# Shaping an antibody interface against yeast LST7

One lysine stands out at this site on LST7, a protein from Saccharomyces cerevisiae. It sits in a loop, and the starting antibody Fv surrounds it with two aromatic rings and two acidic side chains.

The target sequence is: MSSTVISLAHFCDKHGPRIISVTQSAEKGTLGEELLVPDYPTESYCESCLLQFPEESTRSMRCFIEDVPFITTQYSSIRYQLLNSIIKRAFSEETMIYDNMPFIFFDDLRGLNLVIGFKLYDENARGNERRYCFILTVDSRSHDDSMKMLSEHWNFIIGGFDKMIAYIKNIHKSEFLGKNKTVENNLETLNNNAFIGSYLRANKSKFGRNLVSLTDDKFLFVRIHKWNSFLLHTVMNENKLP

The starting Fv is: VH: QVELVQSGAEVKKPGESLKISCKGSGYPFTDYWIGWVRQAPGKGLEWMGIIYPGESDTRYSPSFQGQVTISADKSISTAYLQWSSLKASDTAMYYCARQPYELGWFDPWGQGTLVTVSS VL: DIALTQPASVSGSPGQSITISCTGTSSDVGTYQAVSWYQQHPGKAPKLMIYDVKKRPSGVSNRFSGSKSGNTASLTISGLQAEDEADYYCSSYTDSDTLVVFGGGTKLTVL

Predicted complex (target, then binder):
């Protein structure tokens, strides 16, 4: 099992900090079956918290890079408590500005964590925005070893997260602008003495939306899985991490 | 202003039922958790549980699971704490408080409801 | 078992600074995530003074500050005043237990 993982998390209006996805590797030459989470309840997860693959029954995604399996799941029975503690700290940090500025924290329990936060507009969210972050976690008990690895891969990891964040923000902006133009056109039609009350009575959705809905990209989490697997594989190969 | 107003003090006998209320105003009631906190006379604060009224999603402290019922009526922006059979040890001040998310901080607090249970 | 340990009492003279500690029994409890502090005057409801370790709500004096180190959170009151005399409670939680926990409370006396 790799001591290095990449997570995507958000701040849920109902639940607070929650993991959306975690990408992990298993030992080269194995199938990584210990990391697969085939059955876990989703009834306790709200829409904004859910990891959503194109096949609705699929709870995990696996790929192989040079015979190393990489698995993305929302729930990790092996690391859940550790990762949950990490995201709680990440979202409580005053230095996280959610403008793609990276920050780092370390402690003996949680290891070294590189965090990049970002925001997306969501009219269903409290304050009309959702907060997210990508996190690289190096679960090492040696601060010096973890900092060496991070310093050697700093530009690569930050650049990798920035590219994925830019992609997400761009397709979200396109989807948002498209919806706003449609709504504005409909309101102009109604303002010509059409029945405005009927449209104004339409219930706005009260539940939070996941990233698939915010971007209208049903393959978004497949792209995140493949990208994060690539980032992890590169870091592990160049640094010869276990 | 955001306010939580609780029902008045109660004097009860052991074995009686009781339902106390907490009415929220000045904010979107269904978008926030309401927590209940007990304070026995001269003692500290004890978290009892929470409800998310928008979905009637309720969580209890293990110490209070099965001892009380937390509920809400979102049409009147009101949360409730209820006992089916009071005990003398239920004598305490009971506060409701708003939480911004599950396991968040408490702000604001209701004024408290004193419940006295004695023969 | 999850517990937050506070001193039973602290005291100080007007104008001094005092610190109230809140120590978790493990590094997952009380030390880090979402620690909050409440002031309670006799016969009154608690009032939020600090949330998320060191953030102040609007209307709370900047004489109140929060910090943490290891598994210990601290509330510091500078320029101590008579009206600061009250009980103070810390609160935290861990995801593993899904519980909110309060400390036992600290009685602050202004001499």
């Amino acid at each position: 099992m790799s001591s290095t993982v990449i997570s995507l998390a958000h701040f849920c209006d109902k639940h607070g900090p929650r993991i959306i996805s975690v990408t992990q590797s298993a030992e080269k030459g194995t199938l990584g079956e210990e990391l697969l989470v085939p059955d876990y309840p989703t009834e306790s997860y709200c829409e904004s918290c859910l990891l959503q693959f194109p096949e609705e029954s699929t709870r995990s995604m696996r790929c192989f890079i040079e015979d190393v399996p990489f698995i993305t799941t929302q729930y990790s029975s092996i690391r859940y408590q550790l990762l949950n503690s990490i995201i709680k700290r990440a979202f409580s940090e005053e230095t996280m500005i959610y403008d793609n500025m990276p920050f780092i924290f370390f402690d003996d329990l949680r290891g070294l964590n590189l965090v990049i936060g970002f925001k997306l507009y969501d009219e269903n969210a409290r304050g009309n925005e959702r907060r997210y972050c990508f996190i690289l976690t190096v679960d090492s008990r040696s601060h010096d070893d973890s900092m060496k690895m991070l310093s050697e891969h700093w530009n690569f990891i930050i650049g990798g997260f920035d590219k994925m964040i830019a992609y997400i923000k761009n397709i979200h902006k396109s989807e948002f602008l498209g919806k706003n133009k449609t709504v504005e056109n409909n309101l102009e039609t109604l303002n010509n003495n059409a029945f405005i009350g009927s449209y104004l009575r339409a219930n706005k959705s009260k539940f939070g939306r996941n990233l698939v809905s915010l971007t209208d990209d049903k393959f978004l989490f497949v792209r995140i899985h493949k990208w994060n697997s690539f980032l992890l594989h590169t870091v592990m190969n160049e640094n010869k991490l276990p | 202003q955001v306010e939580l107003v609780q029902s008045g003090a109660e004097v009860k006998k052991p074995g009686e039922s009781l339902k106390i209320s907490c009415k929220g105003s000045g904010y979107p009631f269904t978008d926030y958790w309401i927590g209940w906190v007990r304070q026995a006379p001269g003692k500290g604060l004890e978290w009892m549980g929470i409800i998310y009224p928008g979905e009637s999603d309720t969580r209890y402290s293990p110490s209070f699971q099965g001892q009380v019922t937390i509920s809400a009526d979102k049409s009147i922006s009101t949360a409730y704490l209820q006992w089916s059979s009071l005990k003398a040890s239920d004598t305490a001040m009971y506060y409701c408080a708003r939480q911004p998310y599950e396991l968040g901080w408490f702000d604001p607090w209701g004024q408290g409801t004193l419940v006295t249970v004695s023969s | 078992d999850i517990a937050l340990t506070q001193p039973a009492s602290v005291s100080g003279s007007p104008g001094q600074s005092i610190t109230i500690s809140c120590t978790g029994t493990s590094s997952d409890v009380g030390t880090y995530q979402a620690v909050s502090w409440y002031q309670q005057h006799p016969g009154k409801a608690p009032k939020l003074m600090i949330y998320d370790v060191k953030k102040r709500p609007s209307g709370v004096s900047n004489r109140f500050s929060g910090s943490k180190s290891g598994n210990t959170a601290s509330l510091t009151i500078s320029g101590l005043q008579a009206e600061d005399e009250a009980d103070y409670y810390c609160s935290s939680y861990t995801d593993s237990d899904t519980l909110v926990v309060f400390g036992g409370g600290t009685k602050l006396t202004v001499l």

All structures and binding outcomes here are computed by a model rather than measured. Antibody residues carry the prefix HC (heavy chain) or LC (light chain), and residues without a prefix belong to LST7. Numbering runs sequentially along each chain and follows no antibody scheme.

The lysine is K14, and its partners are HC W33, HC Y52, HC E55 and HC D57. CDR-H3 lies along the target segment from F11 to R18, while the light chain meets the helical residues K88 and R89. The variants below form a ranked series, each made from the best design so far and compared with it.

## 1. HC D57K and LC Y93K

HC D57, in CDR-H2, rests against K14 and forms a salt bridge with it. LC Y93, in CDR-L3, lies against K88. Both become lysine.

Predicted binding is about the same, and neither substitution is kept. The Fv adopts a different pose, in which HC K57 contacts L82, hydrogen-bonds to the backbone of L109 and pairs with D139, while LC K93 only grazes N84. The new contacts may offset the lost ones, so a similar outcome need not mean a similar interface.

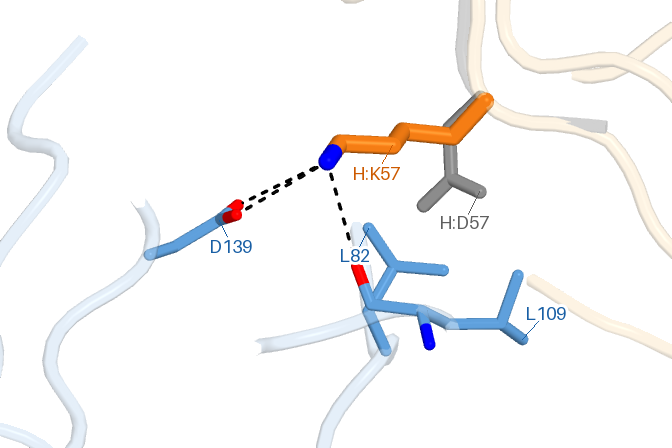
HC D57K near target L82, L109 and D139, with the earlier binder overlaid on the new pose; the old side chain is gray, the new one orange and target residues blue. Only one of the repeated predictions is pictured each time, with dashes for its possible hydrogen bonds; only those that persist from model to model count as bonds in the text.

## 2. HC Y32D and LC A34D

Aspartate replaces both HC Y32, a CDR-H1 residue that leans on R126, and LC A34, a CDR-L1 residue with no steady target contact.

This design comes out far behind in the prediction and is set aside. The model cannot place the Fv with confidence, so there are no new contacts to interpret. Losing the ring beside R126 could be costly, as could partly burying a new charge, but the two substitutions cannot be separated.

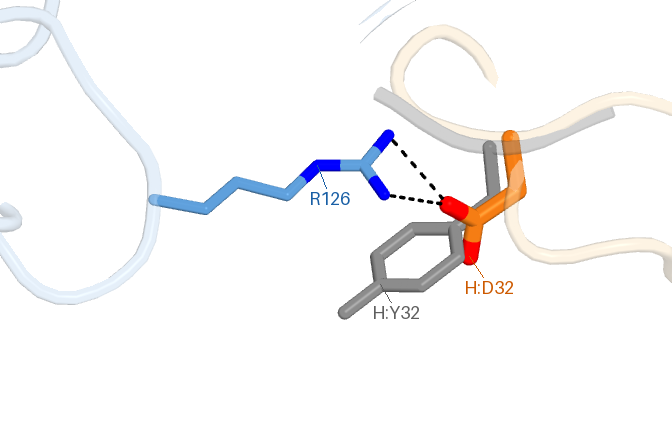
HC Y32D, shown with target R126.

## 3. HC L103F and LC A34Y

Neither HC L103, in CDR-H3, nor LC A34 touches the target consistently. Each receives an aromatic side chain.

Predicted binding is slightly stronger, and both substitutions are carried forward. LC Y34 settles against P17 and K88 and hydrogen-bonds to the K88 backbone, whereas HC F103 still has no steady partner. The tyrosine plausibly spans a gap that alanine cannot, although the gain can be assigned only to the pair.

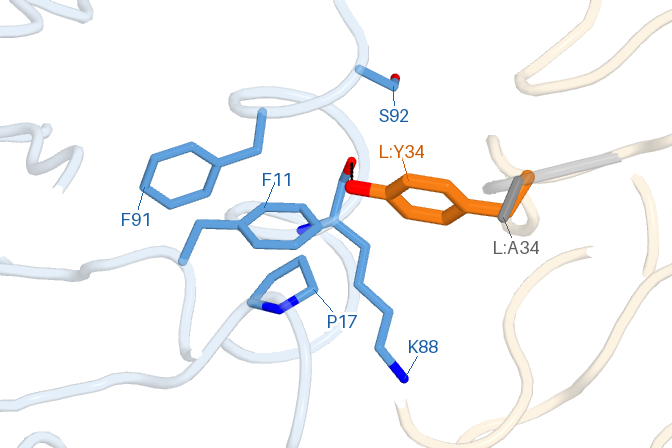
LC A34Y among target F11, P17, K88, F91 and S92.

## 4. HC Y101N and LC Y34A

HC Y101, which lies against F11 and G16 from CDR-H3, becomes asparagine. LC Y34, the partner of P17 and K88, returns to alanine.

Together they are predicted to diminish binding greatly, and both tyrosines stay. No reliable pose emerges. Removing two rings at once probably takes away too much packing surface, though the share due to each is unknown.

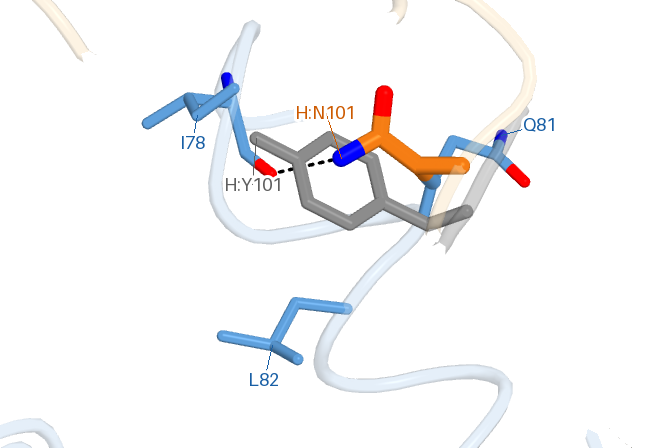
HC Y101N with target I78, Q81 and L82, the earlier binder overlaid on the new pose.

## 5. HC E55K

HC E55, in CDR-H2, touches K14 and forms a salt bridge with it. Lysine reverses the charge at this position.

Predicted binding is weaker, so the glutamate is retained. HC K55 hardly reaches K14. Elsewhere, HC T30 gains a hydrogen bond to K206, HC Y52 meets F207 and HC Y101 meets K14. These additions apparently fail to compensate for putting a like charge where an attractive one had been.

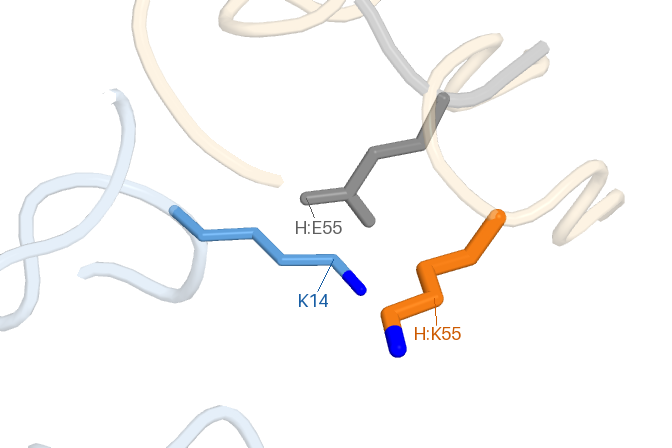
HC E55K beside target K14.

## 6. HC E102M

HC E102, in CDR-H3, forms a salt bridge with R18, rests on H15 and shares a backbone-to-backbone hydrogen bond with K14. Methionine offers similar length without the charge.

The design falls far behind in the prediction and is dropped. No dependable pose is found. Since methionine could in principle make the same backbone bond, the likely cause is the missing carboxylate and its pairing with R18.

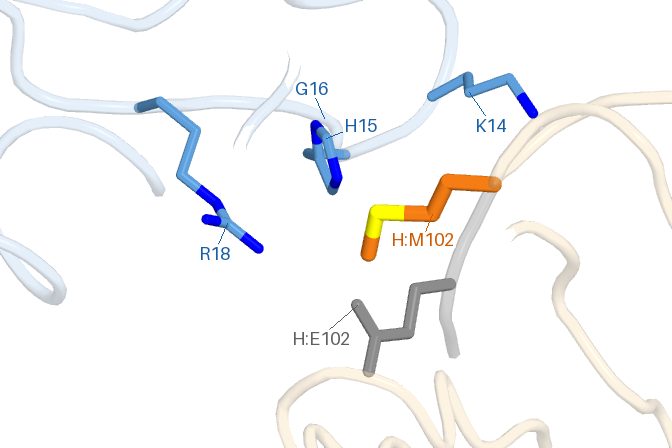
HC E102M with target K14, H15, G16 and R18.

## 7. HC Y32L and LC Y34A

Leucine replaces HC Y32, the ring against R126. Alanine replaces LC Y34, which contacts P17 and K88.

Predicted binding is much weaker, and neither substitution is kept. The placement of the Fv is again uncertain. Leucine may be a poor stand-in for a flat ring beside an arginine, but the simultaneous loss of LC Y34 prevents a verdict on either position alone.

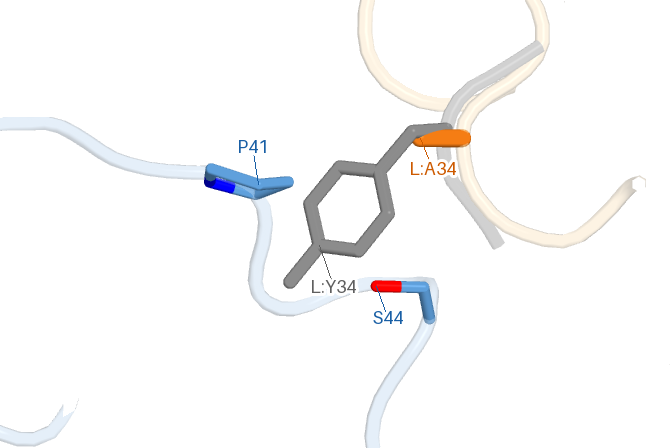
LC Y34A with target P41 and S44, the earlier binder overlaid on the new pose.

## 8. LC Q33E

LC Q33, in CDR-L1, lies against K88 and R89. Glutamate keeps nearly the same shape and adds a negative charge.

This substitution is predicted to boost binding greatly, giving a new best design so far. One might expect a salt bridge to K88 or R89, but none appears. Instead the pose shifts, and LC E33 rests on S92 and hydrogen-bonds to it through its own backbone. LC T31 now contacts R89, while LC Y32 contacts K88 and hydrogen-bonds to S85. The benefit seems to come from reseating CDR-L1 along the helix, with neighboring residues supplying much of the new contact.

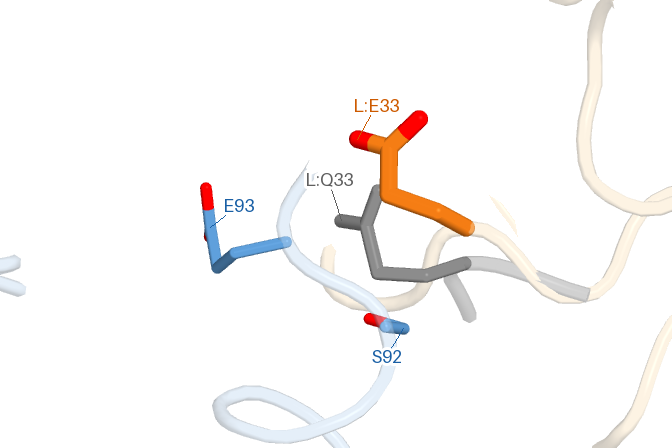
LC Q33E near target S92 and E93, with the earlier binder overlaid on the new pose.

## 9. LC E33D

LC E33 touches S92 and bonds to it through the antibody backbone. Aspartate retains the charge on a side chain one carbon shorter.

The prediction is essentially level, and glutamate stays. LC D33 makes the same contacts with S92. HC Y52 gains contact with F207 and LC Y34 bonds to the S92 backbone, while HC D57 no longer nestles against K14. The extra length of glutamate appears unnecessary, as would be expected for a bond made by the main chain.

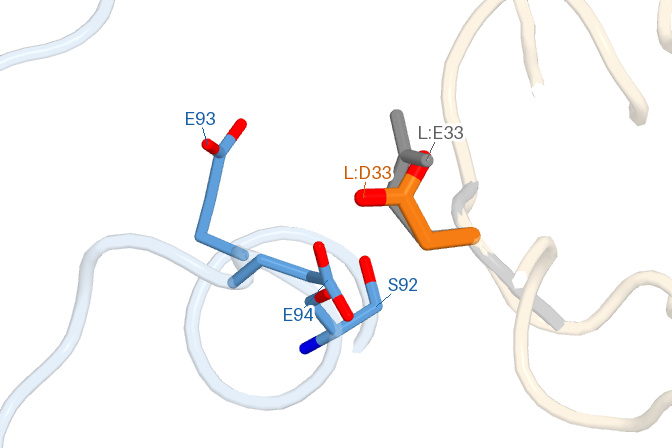
LC E33D with target S92, E93 and E94.

## 10. LC E33Y

LC E33, still seated on S92, now becomes a bulky, neutral tyrosine.

This design comes out behind in the prediction and is not kept. In a shifted pose, LC Y33 lies against R89 and hydrogen-bonds to D107. LC V29 reaches L109 and R110, and LC D95 pairs with K88. However, LC T31 loses R89 and R110, and HC E102 loses H15. The ring probably needs room that the previous seating of the loop does not offer.

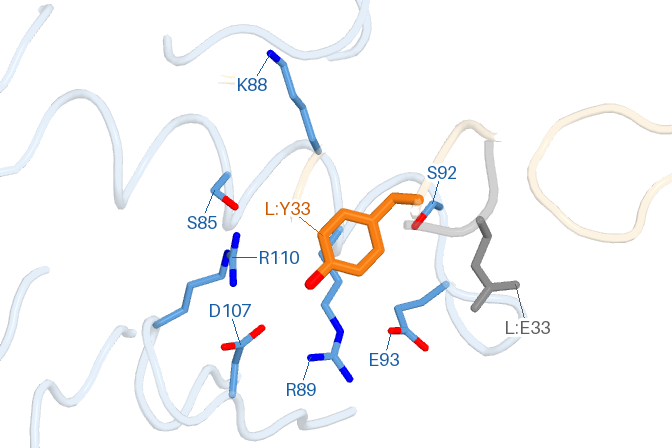
LC E33Y among target S85, K88, R89, S92, E93, D107 and R110.

## 11. LC Y32S

LC Y32 lies across K88 and R89 and hydrogen-bonds to S85. Serine keeps a hydroxyl group but removes the ring.

The substitution is predicted to diminish binding, so tyrosine remains. LC S32 only brushes R110, and the pose moves. LC T31 parts from R89 and R110, and LC E33 loses its bond to S92. HC Y32 gains a hydrogen bond to R126 and HC R59 meets E43, but HC D57 also comes close to that like-charged glutamate. The ring seems to help hold CDR-L1 against the helix.

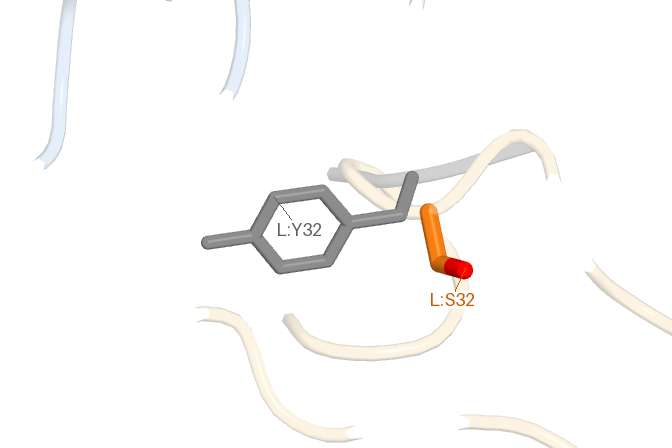
LC Y32S, with the earlier binder overlaid on the new pose.

## 12. LC E33N

Asparagine replaces LC E33 at its contact with S92, offering a neutral amide about the size of aspartate.

Predicted binding is stronger, and the substitution is carried forward. LC N33 preserves the existing contacts with S92 and adds a hydrogen bond to that residue's backbone. An amide can donate a hydrogen bond where a carboxylate cannot, which may explain why asparagine helps and aspartate does not. The original glutamine is also an amide, but is perhaps too long for this geometry.

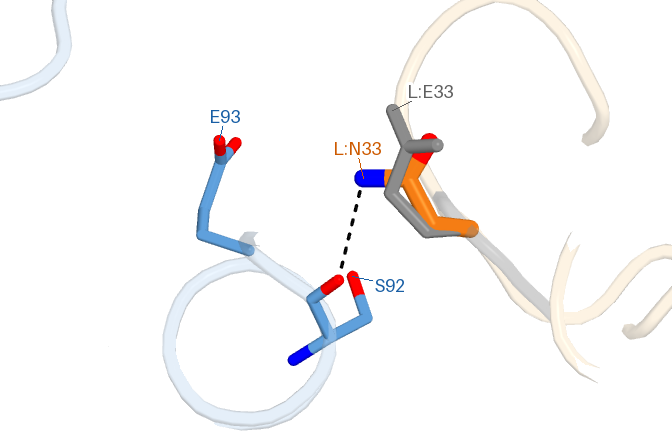
LC E33N beside target S92 and E93.

## 13. LC Y32Q

In the best design so far, LC Y32 hydrogen-bonds to both S85 and R110 while lying across K88 and R89. It becomes glutamine, which is polar and flexible.

Predicted binding is far weaker, and the design is discarded. LC Q32 makes only glancing contact with R89 and S92. LC T31 loses R89, and LC N33 trades its bond to the S92 backbone for another bond to that serine. HC P28 meets Y199 and HC D31 pairs with K206. As with serine, a polar group alone seems unable to replace the broad, rigid ring.

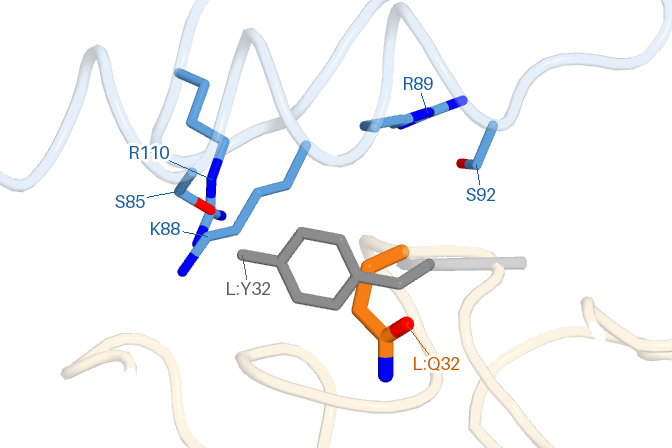
LC Y32Q with target S85, K88, R89, S92 and R110.

## 14. LC Y34V

LC Y34 now rests against K88 and S92 and hydrogen-bonds to the K88 backbone. Valine is short and branched, with no hydroxyl.

The design comes out far behind in the prediction, and tyrosine is retained. LC V34 scarcely reaches S92. HC D31 pairs with K206, HC E55 presses against K14 and LC Y93 bonds to K88, but HC E102 loses both H15 and its salt bridge to R18. This single substitution suggests that LC Y34 both grips the helix and helps keep CDR-H3 in position.

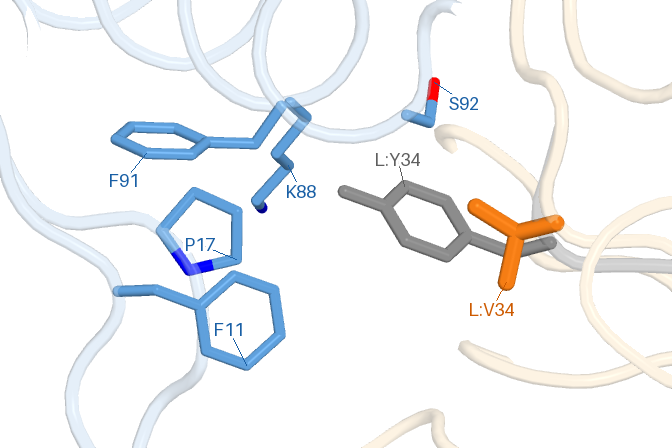
LC Y34V among target F11, P17, K88, F91 and S92.

## The final design

The best of the series is design 12: VH: QVELVQSGAEVKKPGESLKISCKGSGYPFTDYWIGWVRQAPGKGLEWMGIIYPGESDTRYSPSFQGQVTISADKSISTAYLQWSSLKASDTAMYYCARQPYEFGWFDPWGQGTLVTVSS VL: DIALTQPASVSGSPGQSITISCTGTSSDVGTYNYVSWYQQHPGKAPKLMIYDVKKRPSGVSNRFSGSKSGNTASLTISGLQAEDEADYYCSSYTDSDTLVVFGGGTKLTVL

It differs from the start by HC L103F, LC Q33N and LC A34Y. Its predicted binding is much stronger than that of the starting Fv, and its interface is modelled with confidence. HC F103, at first without a partner, now lies against P17 and K88. LC K54 forms a salt bridge with E94, and LC D95 forms one with R110.

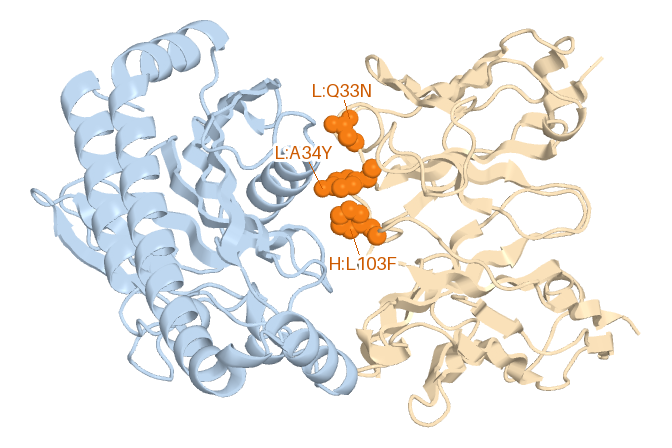
The whole final complex, with LST7 pale blue, the Fv pale orange and the side chains that differ from the start as orange spheres.

## What LST7 wants from a binder

Around K14 and R18, the predictions favor acidic partners: glutamate at HC 55 for the lysine and, especially, glutamate at HC 102 for the arginine. Aromatic residues complete this region, with HC W33 and HC Y52 on K14, HC Y101 on F11 and HC Y32 on R126, although none of these is tested alone.

Along the helix from S85 to S92, the predictions favor tyrosine, asparagine and tyrosine at LC 32 to 34. The rings cover the long side chains of K88 and R89 and add hydrogen bonds, while the compact amide between them engages the backbone of S92.

The predictions argue against reversing the charge at HC 55, removing it at HC 102, placing a bulky ring at LC 33, or shrinking either flanking tyrosine. New contacts elsewhere do not make up for such changes in this series, so the favored binder holds the K14 loop and the helix together in one pose.